The binder, an antibody Fv, covers a mostly β-stranded surface of a putative ribosomal subunit interface protein from Oxalobacter, along with the target's N-terminus and part of an adjacent helix.

Target sequence: MAPTIITKGIKAGEAIQEYIQERMDTMLSHTQNSIDYIMIRLSDTNRIKSGFKKRCLIQLSLPGMSPIVVTEFAADMKSAFDSATRRASRLLNKTLSKAKEISHTTMPLYINRPILDLN

Starting design: VH: EVQLVQSGAEVKKPGASVKVSCKASGYTFTYSAIHWVRQAPGQGLEWIGGIFLRSLHAKYRQKFQGRVTMTADTSTSTVYMELSSLRSEDTAVYYCARRYFSWISSSFINTLDVWGQGTLVTVSS VL: DVQVTQSPSSLSASVGDRVTITCRSSQSLEGPNEFIYLSWYLHKPGKAPQLLIYEASDRASGVPDRFSGSGSGTDFTLTISSLQPEDFATYYCMQDPGDPFTFGQGTKVEIK

Predicted structure:
Amino acid sequence: MAPTIITKGIKAGEAIQEYIQERMDTMLSHTQNSIDYIMIRLSDTNRIKSGFKKRCLIQLSLPGMSPIVVTEFAADMKSAFDSATRRASRLLNKTLSKAKEISHTTMPLYINRPILDLN
Amino acid sequence: EVQLVQSGAEVKKPGASVKVSCKASGYTFTYSAIHWVRQAPGQGLEWIGGIFLRSLHAKYRQKFQGRVTMTADTSTSTVYMELSSLRSEDTAVYYCARRYFSWISSSFINTLDVWGQGTLVTVSS
Amino acid sequence: DVQVTQSPSSLSASVGDRVTITCRSSQSLEGPNEFIYLSWYLHKPGKAPQLLIYEASDRASGVPDRFSGSGSGTDFTLTISSLQPEDFATYYCMQDPGDPFTFGQGTKVEIK
Repeated sequence: MAPTIITKGIKAGEAIQEYIQERMDTMLSHTQNSIDYIMIRLSDTNRIKSGFKKRCLIQLSLPGMSPIVVTEFAADMKSAFDSATRRASRLLNKTLSKAKEISHTTMPLYINRPILDLN
Repeated sequence: EVQLVQSGAEVKKPGASVKVSCKASGYTFTYSAIHWVRQAPGQGLEWIGGIFLRSLHAKYRQKFQGRVTMTADTSTSTVYMELSSLRSEDTAVYYCARRYFSWISSSFINTLDVWGQGTLVTVSS
Repeated sequence: DVQVTQSPSSLSASVGDRVTITCRSSQSLEGPNEFIYLSWYLHKPGKAPQLLIYEASDRASGVPDRFSGSGSGTDFTLTISSLQPEDFATYYCMQDPGDPFTFGQGTKVEIK
């Protein structure tokens, strides 16, 4: 599955594009029909004095459910992406497990609500 | 070039069904969702529903739930919208429109960027 | 459901005038994914709607510089800096943070 990759202030070279594709395929190997689309935002940020300048945001858009949105920072882009992917995968598994317990979907509306990273 | 080409005008009687097609070309079909929007005479634009083409998951506005079905044929890059139990108030121009999830972009358009030419559906007694 | 309300519902203006149309939503259209889920469309009778502005302020390809969008949160504005004869149309804002998409009521711009 090809994600939408959005860049700001950086280039996503062929090596990182291939890596992203492989990791997304692995994460979705048994849940691919559970995802409408994947969006990944890669950016260089001036925010951090600590040197964690690279930011990766991953959105997983799920049929009938609130989207999963995670953001991670690191010193290099691969590390930010790896961290974001691990967290997105964990939340995906939790969300899919909770969906088995819910009698009705609550996702006819995506309305500007932050996804809480409490799990 | 990116195009959405819709089927031709239809005239129907109340109680009938109509099936409008929307054929996509010039891009990777499964990287998109197709939405349907209508405009009745003298009225504004009204969203009906949409279908995500990777998952084949469709969502419908509640007022159309139970009367509308959206399907796709990926081998022909065509989406279909079927509206049943037609009433005179369903007389409208029906548009398909694309939301595209580009592979790599510094300028991602996260909305309906390309529209079909419209299909007039007339429901008359 | 998120509601969007346009103002005014119609206006008359002369070629060269500055025209301002507002759109207000019942909820913030700023997503956690850094998108602003507000777009502007132009619609002329007998033609398909045309995207003008996406993400509140970004001009679509081929849209003249006289069209600009601004705003954030719940309050958004479309401005036409110098109205041209071809700008006679109905303008719609649309929110699309997911399902359902909702359009404003439309603003008909009539040129004298």

All structures and outcomes here come from computational prediction, not measurement. Numbering is sequential along each chain rather than by an antibody scheme, and binder residues are marked VH or VL.

In the starting design, CDR-H3 runs along the target's first strand, hydrogen bonding to Thr4 and Ile5. CDR-H2 lies against target Asp36 and Tyr37, while CDR-L1 reaches target Arg41 and Arg55. Each candidate is made from and compared with the incumbent, the best design so far.

VH R54L+S105M replaces an arginine resting on target Met1 and a serine whose backbone pairs with target Ile5. The candidate ranks lower than the start. Its binding mode is uncertain, and neither swap can be singled out.

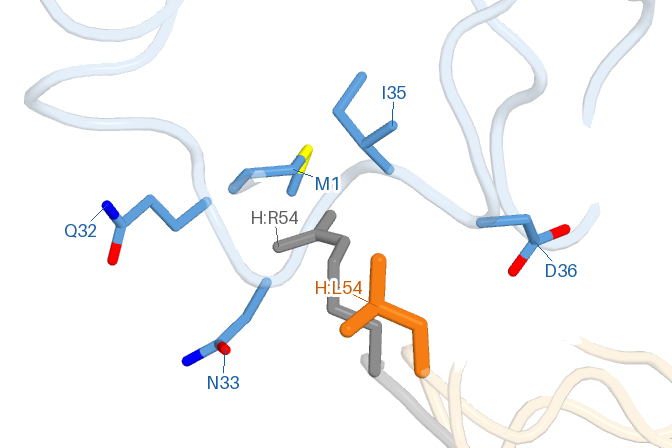
VH R54L is shown with the old side chain in gray, the new one in orange and target residues, including Met1 and Asp36, in blue. Throughout, dashed lines are the polar contacts of just the one model drawn; the text counts only contacts that most of the models share.

VH F101I alters a residue that lies against target Tyr37 and hydrogen bonds through its backbone to target Thr4. The swap is predicted to be strongly deleterious. No reliable pose results, but a branched aliphatic side chain may be a poor substitute for aromatic packing on the tyrosine.

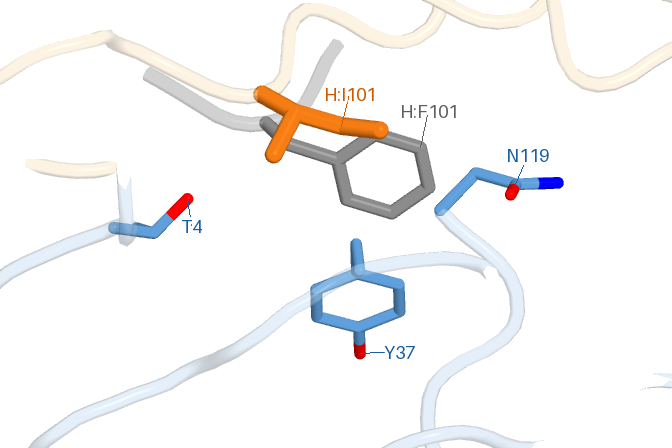
VH F101I is shown with target Thr4, Tyr37 and Asn119.

VH I104R exchanges an isoleucine that touches target Ile5 and Gln17. It underperforms in silico. The arginine cannot be placed with confidence, although a long, charged group plausibly fits poorly beside nonpolar target Ile5.

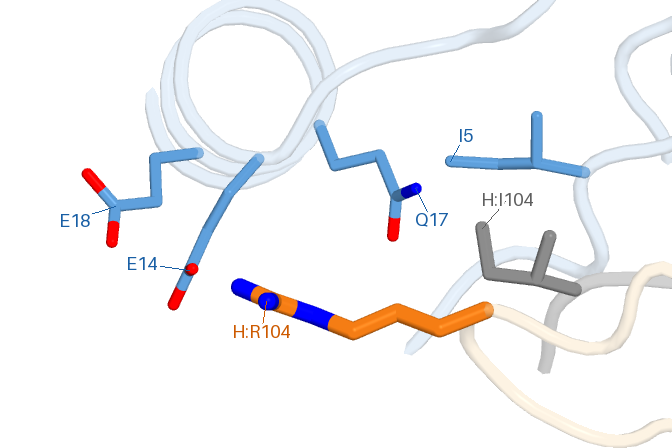
VH I104R appears with target Ile5, Glu14, Gln17 and Glu18.

VL P97V changes a CDR-L3 proline that has no consistent target contact. The candidate ranks much higher and becomes the incumbent. VL Val97 forms a backbone-to-backbone hydrogen bond with Asn119, the target's C-terminal residue. VH Arg99 now packs against that residue too, VL Pro32 meets target Leu118, and VH His57 bonds to target Asp36. Removing proline frees a backbone NH and relaxes the loop, which may let it engage the target's tail.

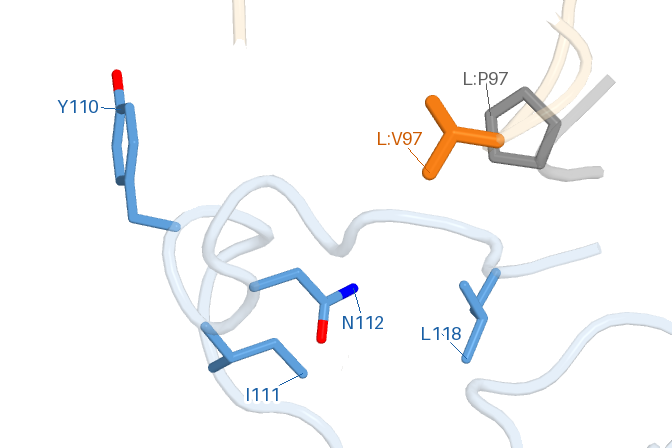
VL P97V is shown with target Tyr110, Ile111, Asn112 and Leu118.

VH W103F + VL E34G alters two loops. The tryptophan contacts target Ala2, Pro3, Ile5 and Gln21 and hydrogen bonds to Gln17 and the Ile5 backbone, while the glutamate forms a salt bridge with target Arg55. The pair is computed to be highly unfavorable. No dependable structure emerges, and the smaller ring, the lost charge or both could be responsible.

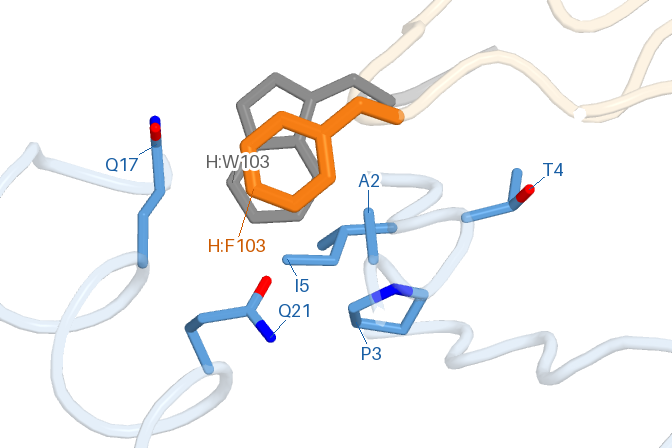
VH W103F appears with target Ala2, Pro3, Ile5, Gln17 and Gln21.

In VH S102L + VL F35W, the original serine makes a backbone hydrogen bond to target Thr4, and the phenylalanine sits on target Ile6, Met39 and Arg41. This candidate ranks far lower. Both swaps add bulk, so crowding is possible, but the pose is too uncertain to tell.

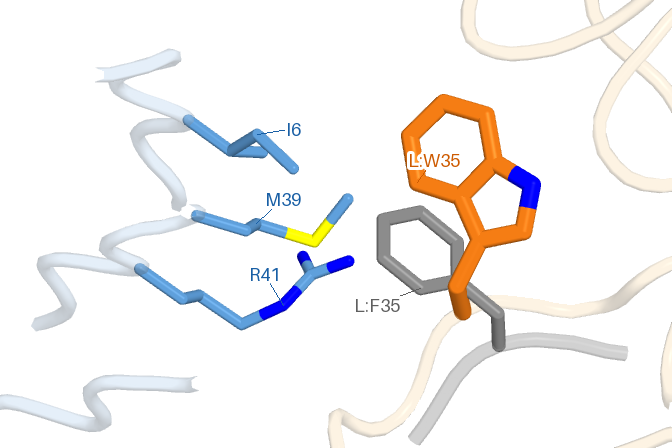
VL F35W is shown with target Ile6, Met39 and Arg41.

VH S105D + VL G98Y replaces a serine paired with the backbone of target Ile5 and Thr7, and a glycine that grazes target Asp117 and Asn119. It underperforms markedly in silico. The new contacts are unresolved. A charge beside the paired strand may be costly, though the tyrosine could also contribute.

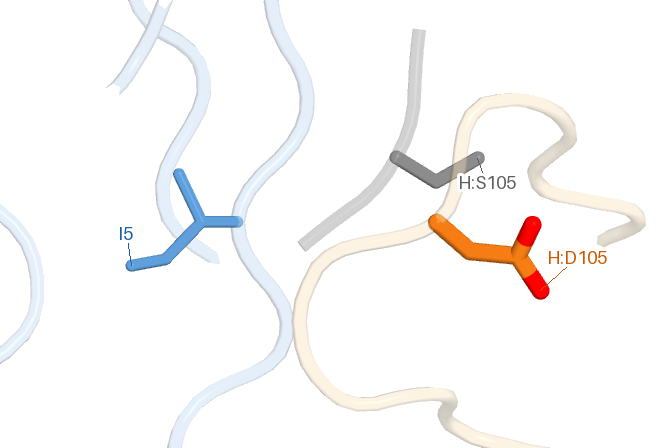
VH S105D is shown with target Ile5.

VH S102P+S105T changes two serines whose backbones bond to the target, the first to Thr4 and the second to Ile5 and Thr7. The combination is predicted to be beneficial and is carried forward. Those bonds persist, VH Pro102 adds packing on target Thr4, and VH Thr105 bonds further to target Thr7. VH Trp103 gains packing on target Gln17, although VL Val97 loses its bond to target Asn119. Rigid proline and strand-favoring threonine may together hold CDR-H3 in its pairing shape.

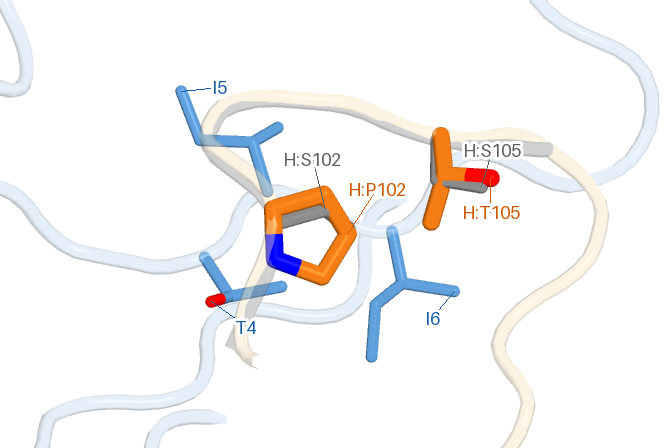
VH S102P+S105T appears with target Thr4, Ile5 and Ile6.

VL G98N+F101W alters two CDR-L3 residues that lack stable target contacts in the incumbent. The candidate outperforms in silico, and both swaps are kept. VL Asn98 touches target Leu116 and bonds to the backbone of target Asp117, while VL Trp101 lies against target Asn119. VL Val97 and Asp99 also gain backbone bonds to the tail, whereas VL Phe35 leaves target Ile6. A broader hold on the tail is the likely benefit, though the swaps' shares are unknown.

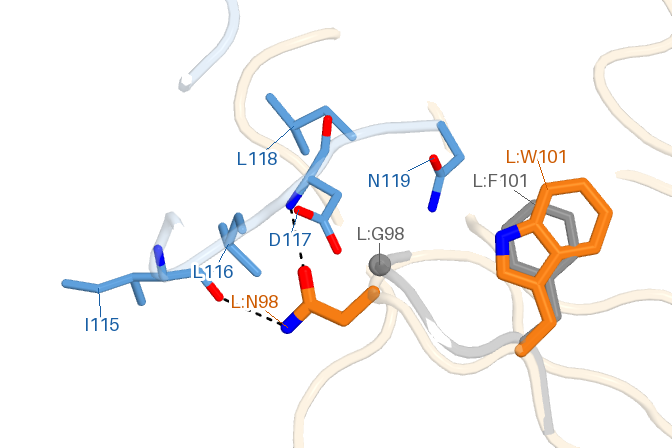
VL G98N+F101W is shown with target residues Ile115 through Asn119.

VH P102L removes the proline that packs against and bonds to target Thr4. The computed effect is strongly unfavorable. Leucine only brushes target Pro3 and Thr4, the pose shifts, and contacts are lost between VH Trp103 and target Ala2 and between VH Arg99 and target Asn119. This single swap suggests that the position needs a compact residue.

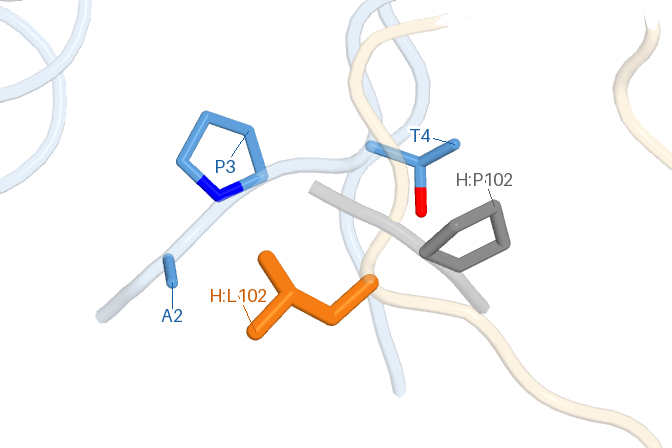
VH P102L appears with target Ala2, Pro3 and Thr4.

VL E34G+W101P replaces the glutamate bridging target Arg41 and Arg55 and the tryptophan on target Asn119. It ranks lower than the incumbent. Glycine scarcely reaches target Arg41, proline makes no lasting contact, and VH Arg99 parts from target Tyr37. Losing the salt bridges is a plausible cost, but proline may also distort CDR-L3.

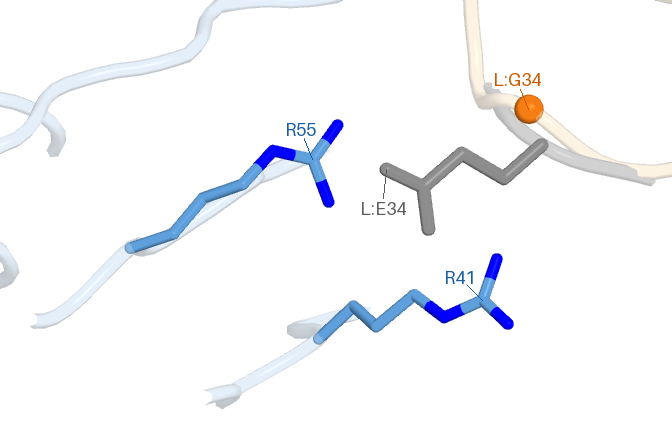
VL E34G is shown with target Arg41 and Arg55.

VH P102V + VL Y37D changes the proline on target Thr4 and a tyrosine that contacts target Leu118 and Asn119, bonding to the latter's backbone. The pair is predicted to be severely deleterious. Valine keeps the bond to target Thr4 without the packing, aspartate has no stable partner, and VH Arg99 releases target Asn119. A looser CDR-H3, or an acid near the negatively charged end of the target, could account for the drop.

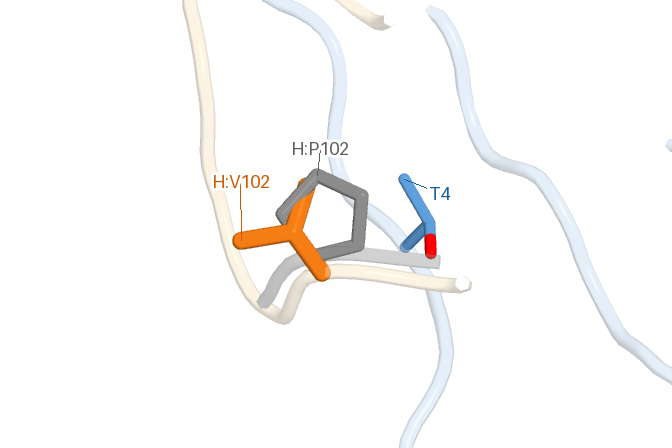
VH P102V is shown with target Thr4.

VL Y37R+W101S exchanges the same tyrosine along with the tryptophan that also touches target Asn119. The predicted effect is neutral, and the incumbent stays. Arginine still packs against target Asn119 and bonds to its backbone, and VL Asn33 gains a bond there, while serine makes no regular contact. The tryptophan therefore seems dispensable, at least in this setting.

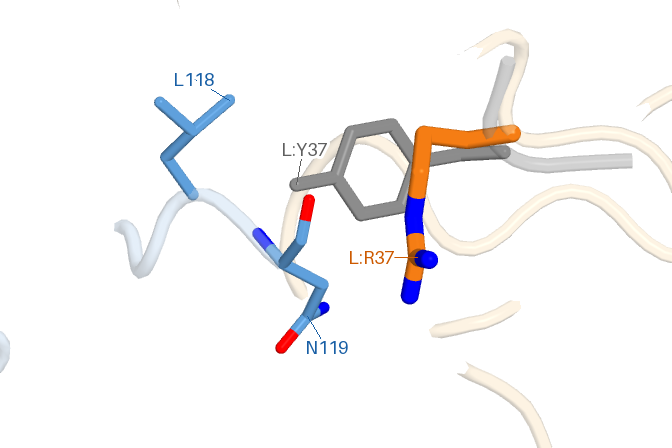
VL Y37R appears with target Leu118 and Asn119.

VL Y37K changes only that tyrosine on target Leu118 and Asn119. It ranks about level with the incumbent and is not kept. Lysine makes just a glancing contact with target Asn119, and some other tail contacts lapse, but VL Asn33 picks up both target residues. The tail appears able to trade one set of partners for another.

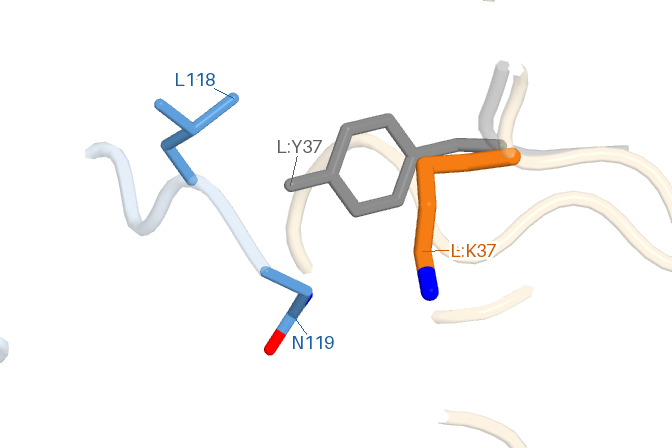
VL Y37K is shown with target Leu118 and Asn119.

VH R54L+R99I replaces two arginines, the first lying on target Met1 and the second packing against and bonding to target Tyr37 and Asn119. The candidate is computed to be unfavorable. Leucine still touches target Met1, but isoleucine has no steady partner, the pose moves, and VL Pro32 and Tyr37 lose contacts with the tail. This points toward the loss of VH Arg99, although both candidates containing VH R54L rank lower, so that swap may share the cost.

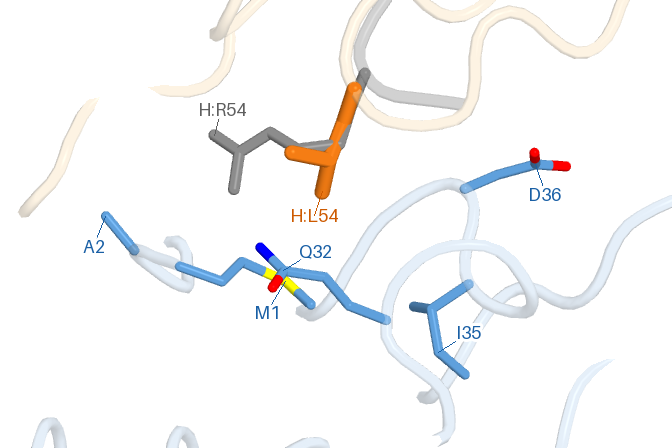
VH R54L appears with target Met1, Ala2, Gln32, Ile35 and Asp36.

VL F35N+N98Y alters the phenylalanine on target Met39 and the asparagine engaging target Leu116 and Asp117. In silico, it underperforms. VL Asn35 only skims target Arg41, and VL Tyr98 packs against target Pro114 and Leu116 without the bond to Asp117. VH Arg99 also loses target Tyr37. The new packing apparently fails to offset the lost nonpolar contact and hydrogen bonding.

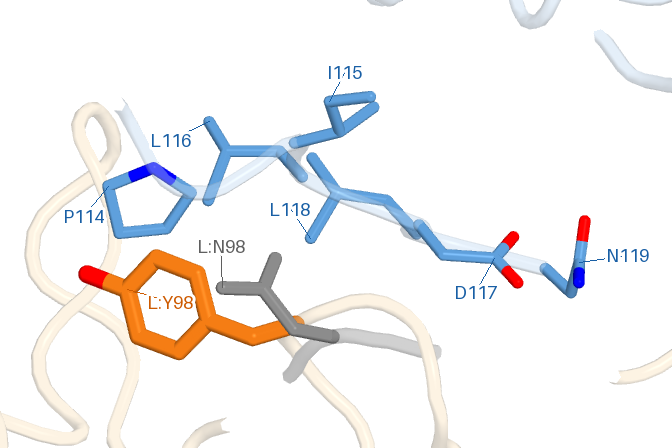
VL N98Y is shown with target residues Pro114 through Asn119.

VH R54K substitutes lysine for the arginine on target Met1. The swap is predicted to be neutral, leaving the incumbent in place. Lysine keeps that contact, and VH Lys59 gains a salt bridge to target Asp117 as some other tail contacts fade. Either long, basic side chain seems adequate here.

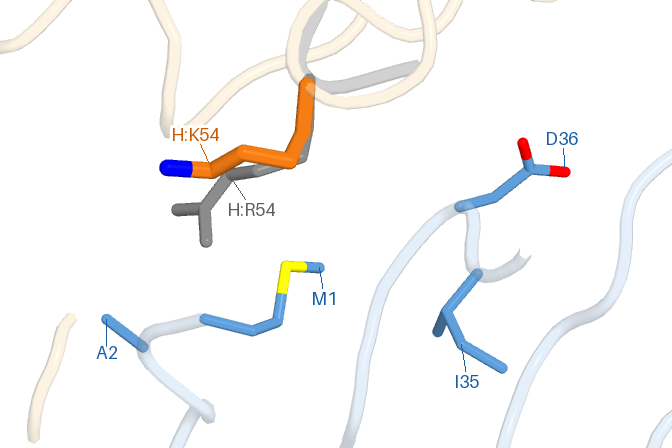
VH R54K appears with target Met1, Ala2, Ile35 and Asp36.

The best design overall carries VH S102P+S105T and VL P97V+G98N+F101W. It ranks far higher than the start, and its interface is predicted with confidence.

Final design: VH: EVQLVQSGAEVKKPGASVKVSCKASGYTFTYSAIHWVRQAPGQGLEWIGGIFLRSLHAKYRQKFQGRVTMTADTSTSTVYMELSSLRSEDTAVYYCARRYFPWITSSFINTLDVWGQGTLVTVSS VL: DVQVTQSPSSLSASVGDRVTITCRSSQSLEGPNEFIYLSWYLHKPGKAPQLLIYEASDRASGVPDRFSGSGSGTDFTLTISSLQPEDFATYYCMQDVNDPWTFGQGTKVEIK

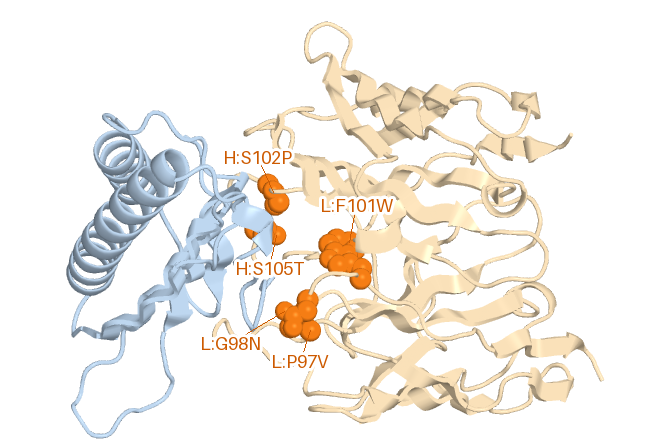
The whole final complex is shown with the target in pale blue, the binder in pale orange and side chains that differ from the start as orange spheres.

The predictions favor a binder that pairs with the target's first strand while also holding its C-terminal tail. Along the strand, they favor aromatic VH Phe101 against target Tyr37, compact VH Pro102 together with VH Thr105, and nonpolar VH Ile104 beside target Ile5, with the large ring of VH Trp103 spanning strand and helix. At the tail, the clearest gain comes from valine in place of proline at VL position 97, followed by the pair VL Asn98 and Trp101. The best-ranked designs also keep VH Arg99, acidic VL Glu34 facing target Arg41 and Arg55, and VL Phe35 on target Met39, though the evidence for these, as for VH Trp103, comes only from paired swaps.

Lysine is tolerated at VH position 54, as are basic side chains at VL position 37. The swaps most clearly to avoid are VH F101I, P102L and I104R, each predicted to be deleterious on its own. Methionine or aspartate at VH position 105, aspartate at VL position 37 and tyrosine at VL position 98 are also suspect, since each occurs only in lower-ranking combinations.